# Minibinder side chains on the strands and loops of a CENP-C_C domain protein

The site posed a problem of mixed chemistry: exposed hydrophobic side chains on the target's strands lay beside charged residues and loops with accessible backbone groups. A binder had to cover the greasy surface without depriving nearby polar atoms of partners. The target was a CENP-C_C domain-containing protein from Trichonephila, possibly a single domain of it, and the binder was a 75-residue helical minibinder. All structures and binding outcomes here were computed, and none was measured.

Target sequence: MKNVTETPILNVATGEIENTVVHRPFQSLQWAAPPNEEKAYHLAKTFTSESKSFGFLDVFPFSTKEKQYSPVYNLQFVVVKGQLQVTIQDTSFTFTVGDSWIVPVGVPYSITNCSRTRALLSFSAFKE

Starting binder: SVREKIKRAIRRLLKLSPGDKIFLEVFFGFNVESLSDEEMLKAAKFLFELDPDMSESDRREIKRILRELEREVYQ

Here is the predicted structure of the unmutated complex.
């Protein structure tokens, strides 16, 4: 089943039951090409609010998400599939399935897939 | 101007899904005032592609708007 369905959830602030989207099947994801790096990776949103966002990055073979930082958001990544070379500030790491890392506000990072197969990451972005 | 039309399209997309601004800020390094018209159009297309919950009527209208803007930017 690939459909997104609403679920009755008690809104504790109002006391009312609201039909709410609480899941997004992987096969229902919409993949968007990032500006200027569309040949390196695509990303998909799962859930977002004004303070936080969750989603996936699909990093193509032999491709790099180039060095970047967020002045506002902390980031967390988890490897779902594949292997990635990641530089966080001035230190490089190799991460494999199940590994996670954080990028604190303002810290530059880059992500490279040196493999011939696609790599998949889950990510979170949030303010404190 | 085409630039102001693109800015309006971005504002409309963000009104439909305000949290999507985080995706621009994290993955694009969002500063609209420093972008070229082409880059702003790419940001608008990114927001359009990103939203899995957009209504069919909004999707059709915004797609039409983005196609028109593309012609103006790349003519």
């Amino acid at each position: 089943m690939k459909n997104v369905t609403e679920t009755p959830i008690l809104n504790v602030a109002t006391g009312e039951i609201e039909n709410t989207v609480v899941h997004r099947p992987f096969q229902s994801l919409q993949w968007a090409a990032p500006p200027n790096e569309e040949k390196a990776y695509h990303l998909a949103k799962t859930f977002t609010s004004e303070s936080k966002s969750f989603g996936f990055l699909d990093v193509f073979p032999f491709s790099t998400k180039e060095k970047q930082y967020s002045p506002v958001y902390n980031l967390q990544f988890v490897v779902v599939k594949g292997q990635l070379q990641v530089t966080i500030q001035d230190t490089s790491f190799t991460f494999t399935v199940g590994d996670s890392w954080i990028v604190p506000v303002g810290v530059p990072y880059s992500i490279t897939n040196c493999s011939r197969t696609r790599a998949l990451l889950s990510f979170s972005a949030f303010k404190e | 101007s085409v630039r102001e039309k693109i800015k309006r399209a971005i504002r409309r997309l963000l009104k439909l899904s305000p949290g999507d601004k985080i995706f621009l800020e994290v993955f694009f390094g969002f500063n609209v005032e420093s972008l070229s018209d082409e880059e702003m159009l790419k940001a608008a297309k990114f927001l359009f592609e990103l939203d899995p919950d957009m209504s069919e009527s909004d999707r059709r209208e915004i797609k039409r708007i983005l196609r028109e803007l593309e012609r103006e930017v790349y003519q």

Each variant carried one or more swaps in the binder and was compared with the incumbent, the best design up to that point.

## The loop after helix 3 and the aromatic contacts

Pro52Gln changed a residue in the loop after binder helix 3 that had rested against target Arg24, Gln30 and Lys45. The swap was expected to help, and the variant became the incumbent. Gln52 still lay against Arg24 and Gln30, and it hydrogen-bonded to the backbone of Gln30 and Lys45. Its flexible amide probably supplied polar partners that a proline ring could not.

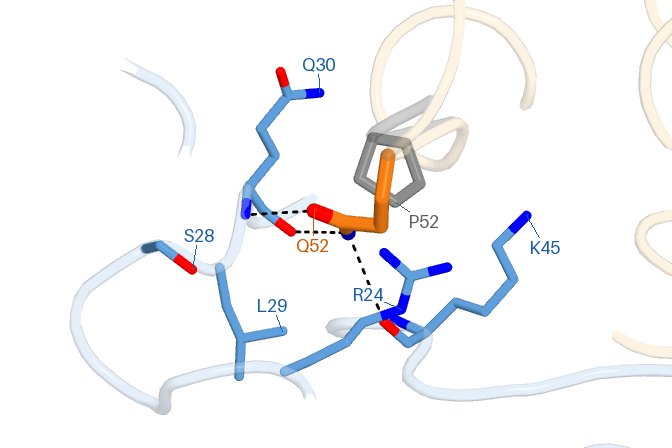
Pro52Gln beside target Arg24, Gln30 and Lys45, with the old side chain in gray, the new one in orange and target residues in blue. Only one of the repeated predictions is pictured each time, with dashes for its possible hydrogen bonds; the description keeps to bonds found in a majority of the models.

In Arg11Glu + Phe28Tyr + Leu35Ala + Ile65Glu, only Phe28 of helix 2 had held a steady contact, with target Pro35. Prediction indicated that the set would help, and all four swaps were carried forward. Tyr28 kept a ring against the proline, the other three stayed off the target, and binder Phe23 gained target Leu43, although binder Glu49 lost a backbone hydrogen bond to Gln30. These small shifts did not reveal which swap mattered.

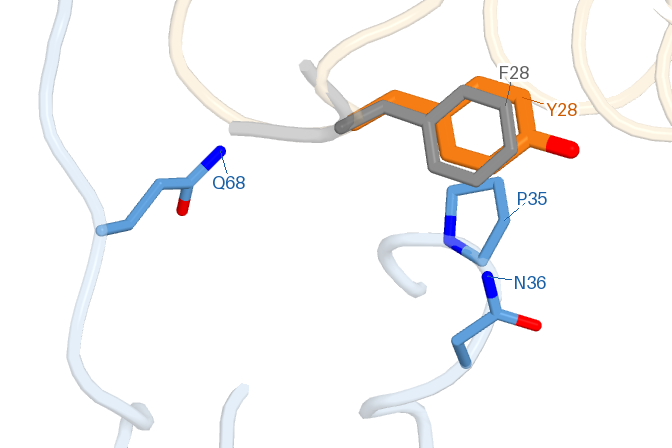
Phe28Tyr with target Pro35, Asn36 and Gln68.

Phe46Trp + Arg59Ser altered a helix 3 ring that covered target Ala32 through Pro35 and Leu43, and a helix 4 arginine hydrogen-bonded to target Gln30. The pair was expected to hurt and was dropped. Trp46 kept the ring's contacts and bonded to the Ala32 backbone, but Ser59 fell out of reach, and binder Glu49 and Gln52 lost bonds to the backbone of Ala33 and Gln30, respectively. Either the bulkier ring or the missing arginine may have unsettled this edge.

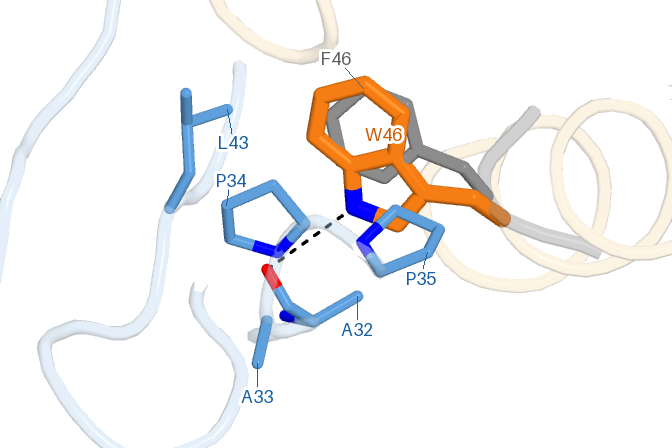
Phe46Trp with target Ala32, Ala33, Pro34, Pro35 and Leu43.

Val32Pro + Phe48Leu involved a loop residue and a helix 3 residue, neither in steady contact with the target. Together they were expected to help, giving a new incumbent. Both replacements also stayed clear of the target, while binder Gln52 regained its hydrogen bond to the Lys45 backbone. The benefit may have been indirect, perhaps through a stiffer loop or altered packing within the binder.

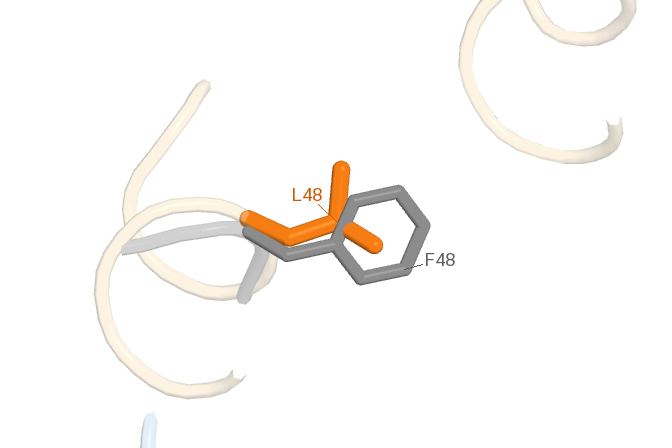
Phe48Leu, with no target residue close enough to be drawn.

Pro18Thr + Tyr28Arg changed helix 2 where Pro18 grazed target Glu50 and Tyr28 lay on target Pro35. This variant was expected to hurt badly and was rejected. Thr18 remained marginal, and Arg28 only brushed Pro35 and Asn36. Aromatic faces pair well with proline, as both Phe28 and Tyr28 had, so losing the ring was a plausible cause, though not an isolated one.

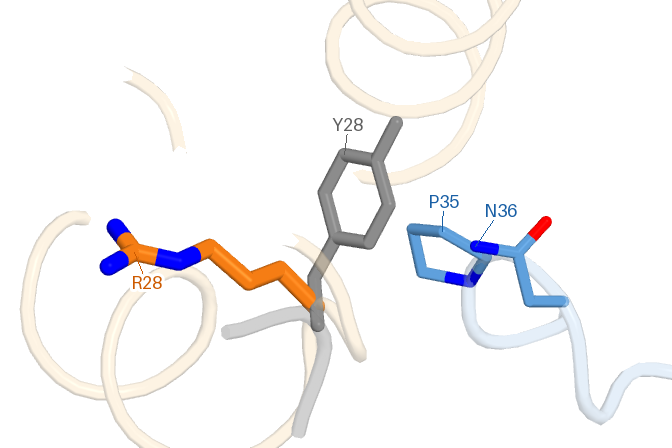
Tyr28Arg with target Pro35 and Asn36.

## The end of helix 3 and its neighbors

Glu49Arg + Leu50Ile replaced two helix 3 residues that touched target Ala32, with Glu49 also bonded to the Ala33 backbone. The pair was expected to hurt, so the incumbent stayed. Arg49 kept Ala32 and bonded to Gln30 and Trp31 instead of Ala33, while Ile50 made only glancing contacts. The new bonds apparently did not offset the losses, and β-branched isoleucine may have suited the helix less well.

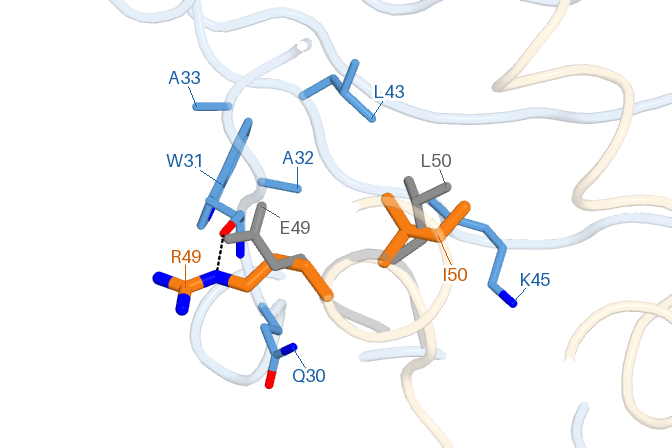
Glu49Arg + Leu50Ile with target Gln30, Trp31, Ala32, Ala33, Leu43 and Lys45.

Ser17Glu + Ile22Leu + Glu49Lys + Leu50Met revisited that pair, along with loop residue Ser17, bonded to target Lys45, and helix 2 residue Ile22, seated on target Ser51, Lys52, Ser53 and Tyr73. The combination was expected to hurt greatly and was discarded. Glu17 moved to Thr48, Leu22 traded Ser51 and Lys52 for Ala125, Lys49 lacked the Ala33 bond, and Met50 shifted to Leu43. The lost hydrogen bonds and altered packing could all have contributed.

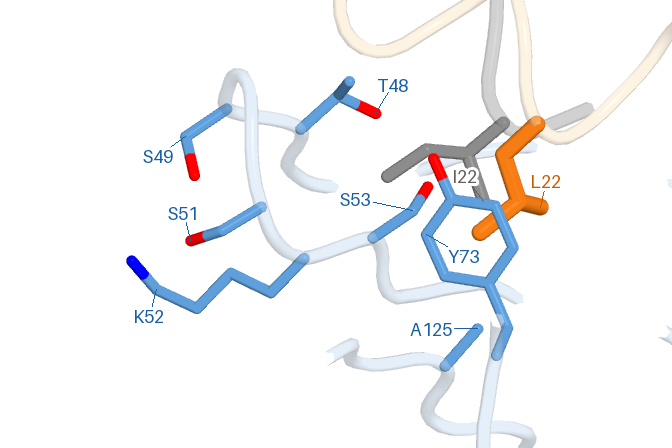
Ile22Leu with target Ser51, Lys52, Ser53, Tyr73 and Ala125.

Phe46Tyr + Asp51Gln + Gln52Asn + Asp53Phe combined the helix 3 ring with three loop positions. Asp51 had skimmed target Gln30 and Lys45, Gln52 had bonded to their backbone, and Asp53 had formed a salt bridge with target Arg24. The swaps were expected to hurt severely and were not kept. Tyr46 preserved the ring's contacts and Gln51 stayed peripheral, which pointed toward the other two swaps. The shorter Asn52 made neither backbone bond, and Phe53 touched Val4 and Arg24 with no charge to offer.

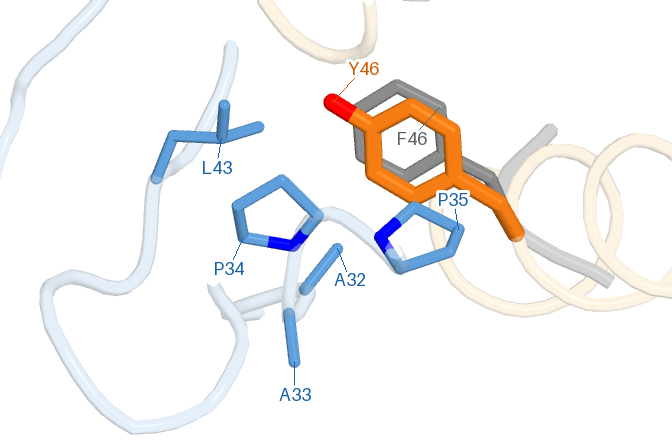
Phe46Tyr with target Ala32, Ala33, Pro34, Pro35 and Leu43.

## Helix 2 against the target's strands

Pro18Arg + Ile22Thr changed the proline near target Glu50 and the isoleucine spanning target Ser51 to Ser53 and Tyr73. Modelling suggested that this would hurt greatly, and the incumbent stood. Arg18 formed a salt bridge with Glu50, and Thr22 hydrogen-bonded to Ser53 and Tyr73 but left Ser51 and Lys52. The new polar pairings, which compete with water, probably could not replace the isoleucine's packing, although losing Pro18 may also have mattered.

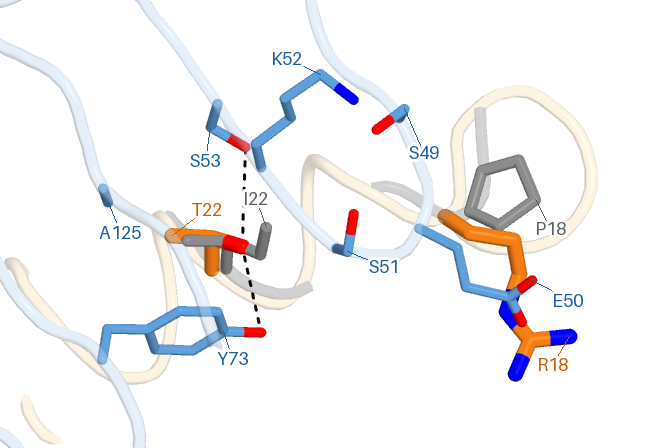
Pro18Arg + Ile22Thr with target Glu50, Ser51, Lys52, Ser53 and Tyr73.

Lys21His + Glu25Ser + Val26Ile + Leu50Phe centered on target Tyr73, which Lys21 brushed and Glu25 and Val26 pressed against. Val26 also met target Leu75 and made a backbone hydrogen bond to Gln68, while Leu50 touched Ala32. The set was expected to hurt badly and was abandoned. His21 bonded to Tyr73, but Ser25 and Ile26 both left that ring, and the Gln68 bond disappeared. Phe50 spread onto Leu43, Ala44 and Lys45 as binder Phe23 lost Leu43, suggesting that added bulk had displaced existing packing.

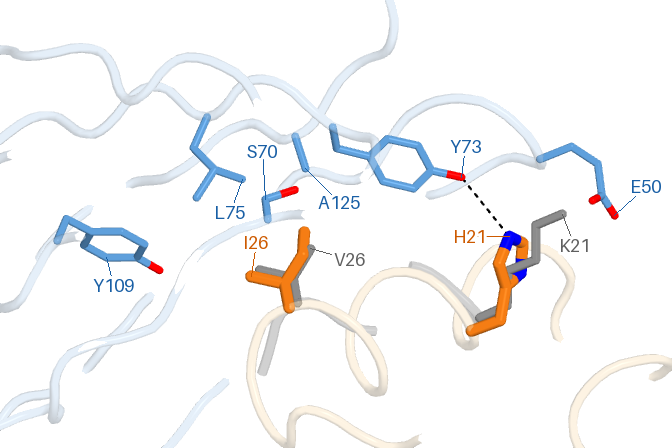
Lys21His + Val26Ile with target Glu50, Ser70, Tyr73 and Leu75.

Phe27Ile acted alone on a helix 2 ring lodged among target Tyr41, Leu43, Leu57, Lys65 and Phe123. This single swap was expected to hurt greatly, and Phe27 was retained. Ile27 packed against just Leu43 and Phe123, with a backbone hydrogen bond to Lys65, and binder Ile22, Glu25 and Val26 each lost a contact. Hydrophobicity alone seemed insufficient, since the pocket apparently needed the reach and flat face of the ring.

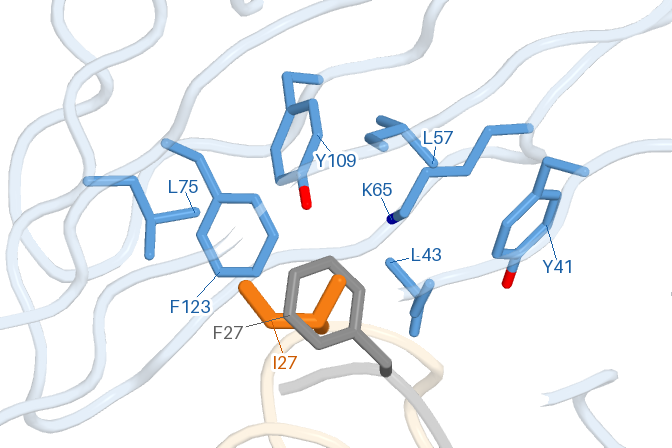
Phe27Ile with target Tyr41, Leu43, Leu57, Lys65 and Phe123.

## Helix 2 and the loop facing target Arg24

Val26Ala + Asp51Met + Asp53Trp + Arg59Ile replaced the valine on target Tyr73 and Leu75, the aspartate paired with target Arg24, and two residues that by then only skimmed target Gln30. Expected to hurt severely, the variant was set aside. Ala26 made only faint contacts, and Met51 and Ile59 made no steady ones. Trp53 lay on Arg24, Lys45 and Thr46 without a salt bridge. Lost packing and lost charge pairing were both likely costs.

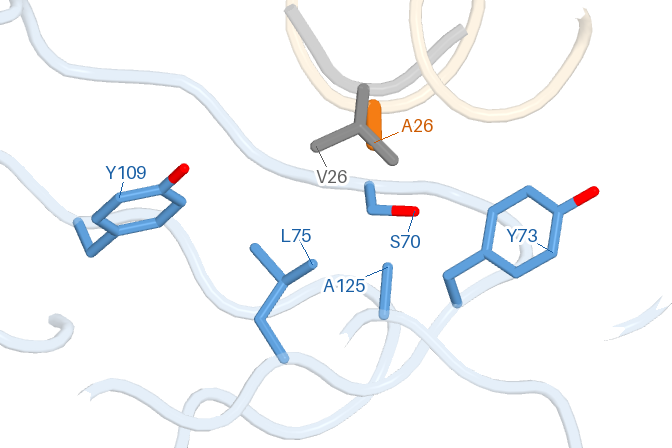
Val26Ala with target Ser70, Tyr73, Leu75 and Tyr109.

Gln52Pro restored the starting residue in place of a glutamine that touched target Arg24, Leu29 and Gln30 and bonded to the Gln30 and Lys45 backbone. The reversal was expected to hurt, so Gln52 stayed. Pro52 rested on Arg24, Gln30 and Lys45 without either bond. This mirrored the first variant and supported the inference that those hydrogen bonds were useful.

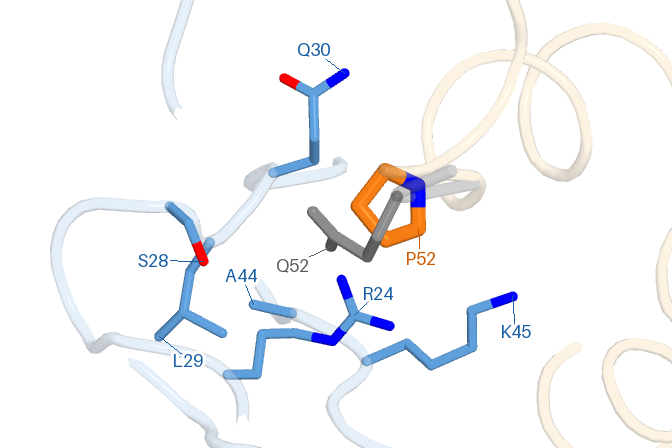
Gln52Pro with target Arg24, Leu29, Gln30 and Lys45.

Ile22Val + Lys42Ser + Leu48Glu + Asp53Gly altered the isoleucine beside target Ser53, a helix 3 lysine on target Pro35, a leucine away from the interface, and the partner of target Arg24. Together they were expected to hurt greatly, and none was adopted. Ser42 still met Pro35 and Glu48 stayed clear, but Val22 lost Ser51 and Lys52, and Gly53 had no steady contact. The smaller side chain at 22 and the missing salt bridge were the most visible suspects.

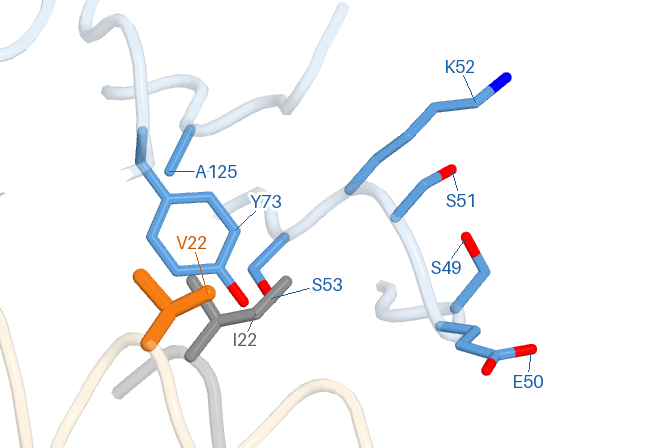
Ile22Val with target Ser51, Lys52, Ser53 and Tyr73.

Gly19Gln + Val26Ser changed a helix 2 glycine lying just off target Thr48 and Ser49, and the valine covering target Tyr73 and Leu75. This pair was expected to hurt and left the incumbent in place. Gln19 reached Thr48, Ser49 and Glu50, while Ser26 kept the Gln68 backbone bond and bonded to Ser70. However, Ser26 left both hydrophobic partners, and binder Ile22 lost Ser51 and Lys52. The added polar contacts probably did not repay that packing.

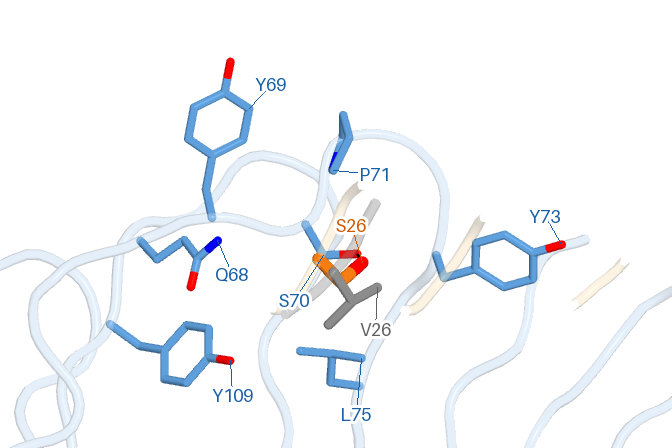
Val26Ser with target Gln68, Ser70, Tyr73 and Leu75.

Ile22Tyr + Gln52Val + Asp53Tyr + Arg59Gln replaced the isoleucine on target Ser51 to Ser53 and Tyr73, the loop residues bonded to target Gln30, Lys45 and Arg24, and the arginine near Gln30. The change was expected to hurt badly and was rejected. Tyr22 shifted to Val72 and Tyr73, and binder Val26 lost Tyr73 and Leu75. Val52 merely touched Lys45, Tyr53 turned to Thr48, and Gln59 remained marginal. The binder appeared to have been reseated, possibly by the larger ring at 22.

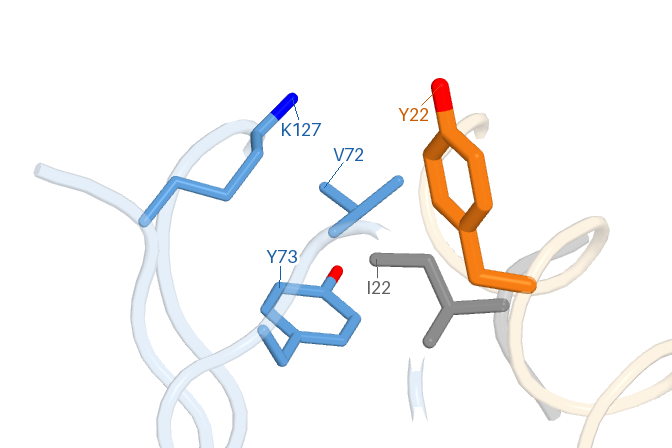
Ile22Tyr with target Val72, Tyr73 and Lys127, the old binder laid onto the new pose.

Phe27Met + Asp51Arg + Gln52Asn + Asp53Tyr changed the ring in the pocket around target Phe123 and the loop facing target Arg24, Gln30 and Lys45. The computed verdict was that it would hurt greatly, and it was not kept. Met27 met Leu43, Phe77 and Phe123 but no longer packed against Tyr41, Leu57 or Lys65. Arg51 only grazed Lys45, Asn52 again lacked the backbone bonds, and Tyr53 replaced the Arg24 salt bridge with a hydrogen bond. Both regions were probably weakened.

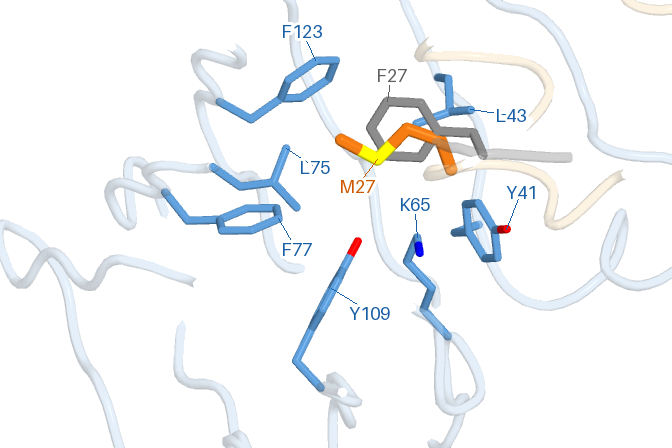
Phe27Met with target Tyr41, Leu43, Lys65, Phe77 and Phe123.

## The whole interface

The best design carried Arg11Glu + Phe28Tyr + Val32Pro + Leu35Ala + Phe48Leu + Pro52Gln + Ile65Glu. It was expected to bind far better than the start, and its interface was modelled with confidence.

Final binder: SVREKIKRAIERLLKLSPGDKIFLEVFYGFNPESASDEEMLKAAKFLLELDQDMSESDRREIKRELRELEREVYQ

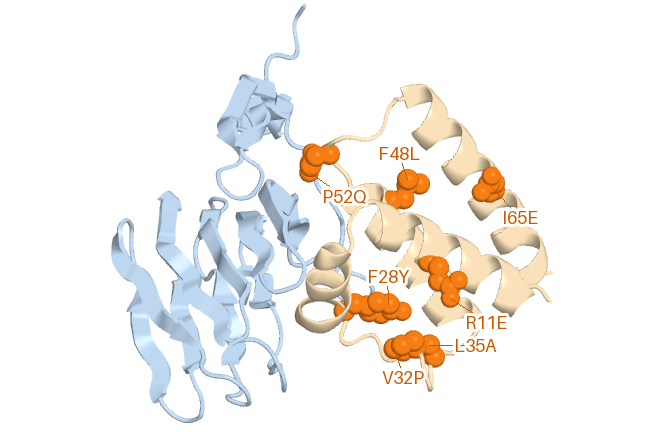
The final complex, with the target in pale blue, the binder in pale orange and side chains that differ from the start as orange spheres.

The predictions favored a closely fitted hydrophobic face on binder helix 2. Phe27 filled the target's Tyr41, Leu43, Leu57, Lys65 and Phe123 pocket, beside Phe23, which was never varied. Medium, β-branched side chains flanked them, with Ile22 at target Ser53 and Tyr73 and Val26 at target Tyr73 and Leu75. The target's Ala32 to Pro35 loop appeared to suit aromatic rings at binder positions 28 and 46, with leucine at 50.

At the rim, the predictions favored glutamine at binder position 52, long enough to bond to the target's Gln30 and Lys45 backbone. They also retained Asp53 opposite target Arg24, Glu49 at the Ala33 backbone, and Ser17 and the untested Asp20 at Lys45. Only the preferences at 27 and 52 were isolated by single swaps, so the rest were less certain.

The predictions argued against removing the ring at 27 or 28, reshaping or adding polarity at 22 and 26, reversing the charge at 49, and giving up the acid at 53. New hydrogen bonds or salt bridges were not expected to rescue variants that also sacrificed hydrophobic fit.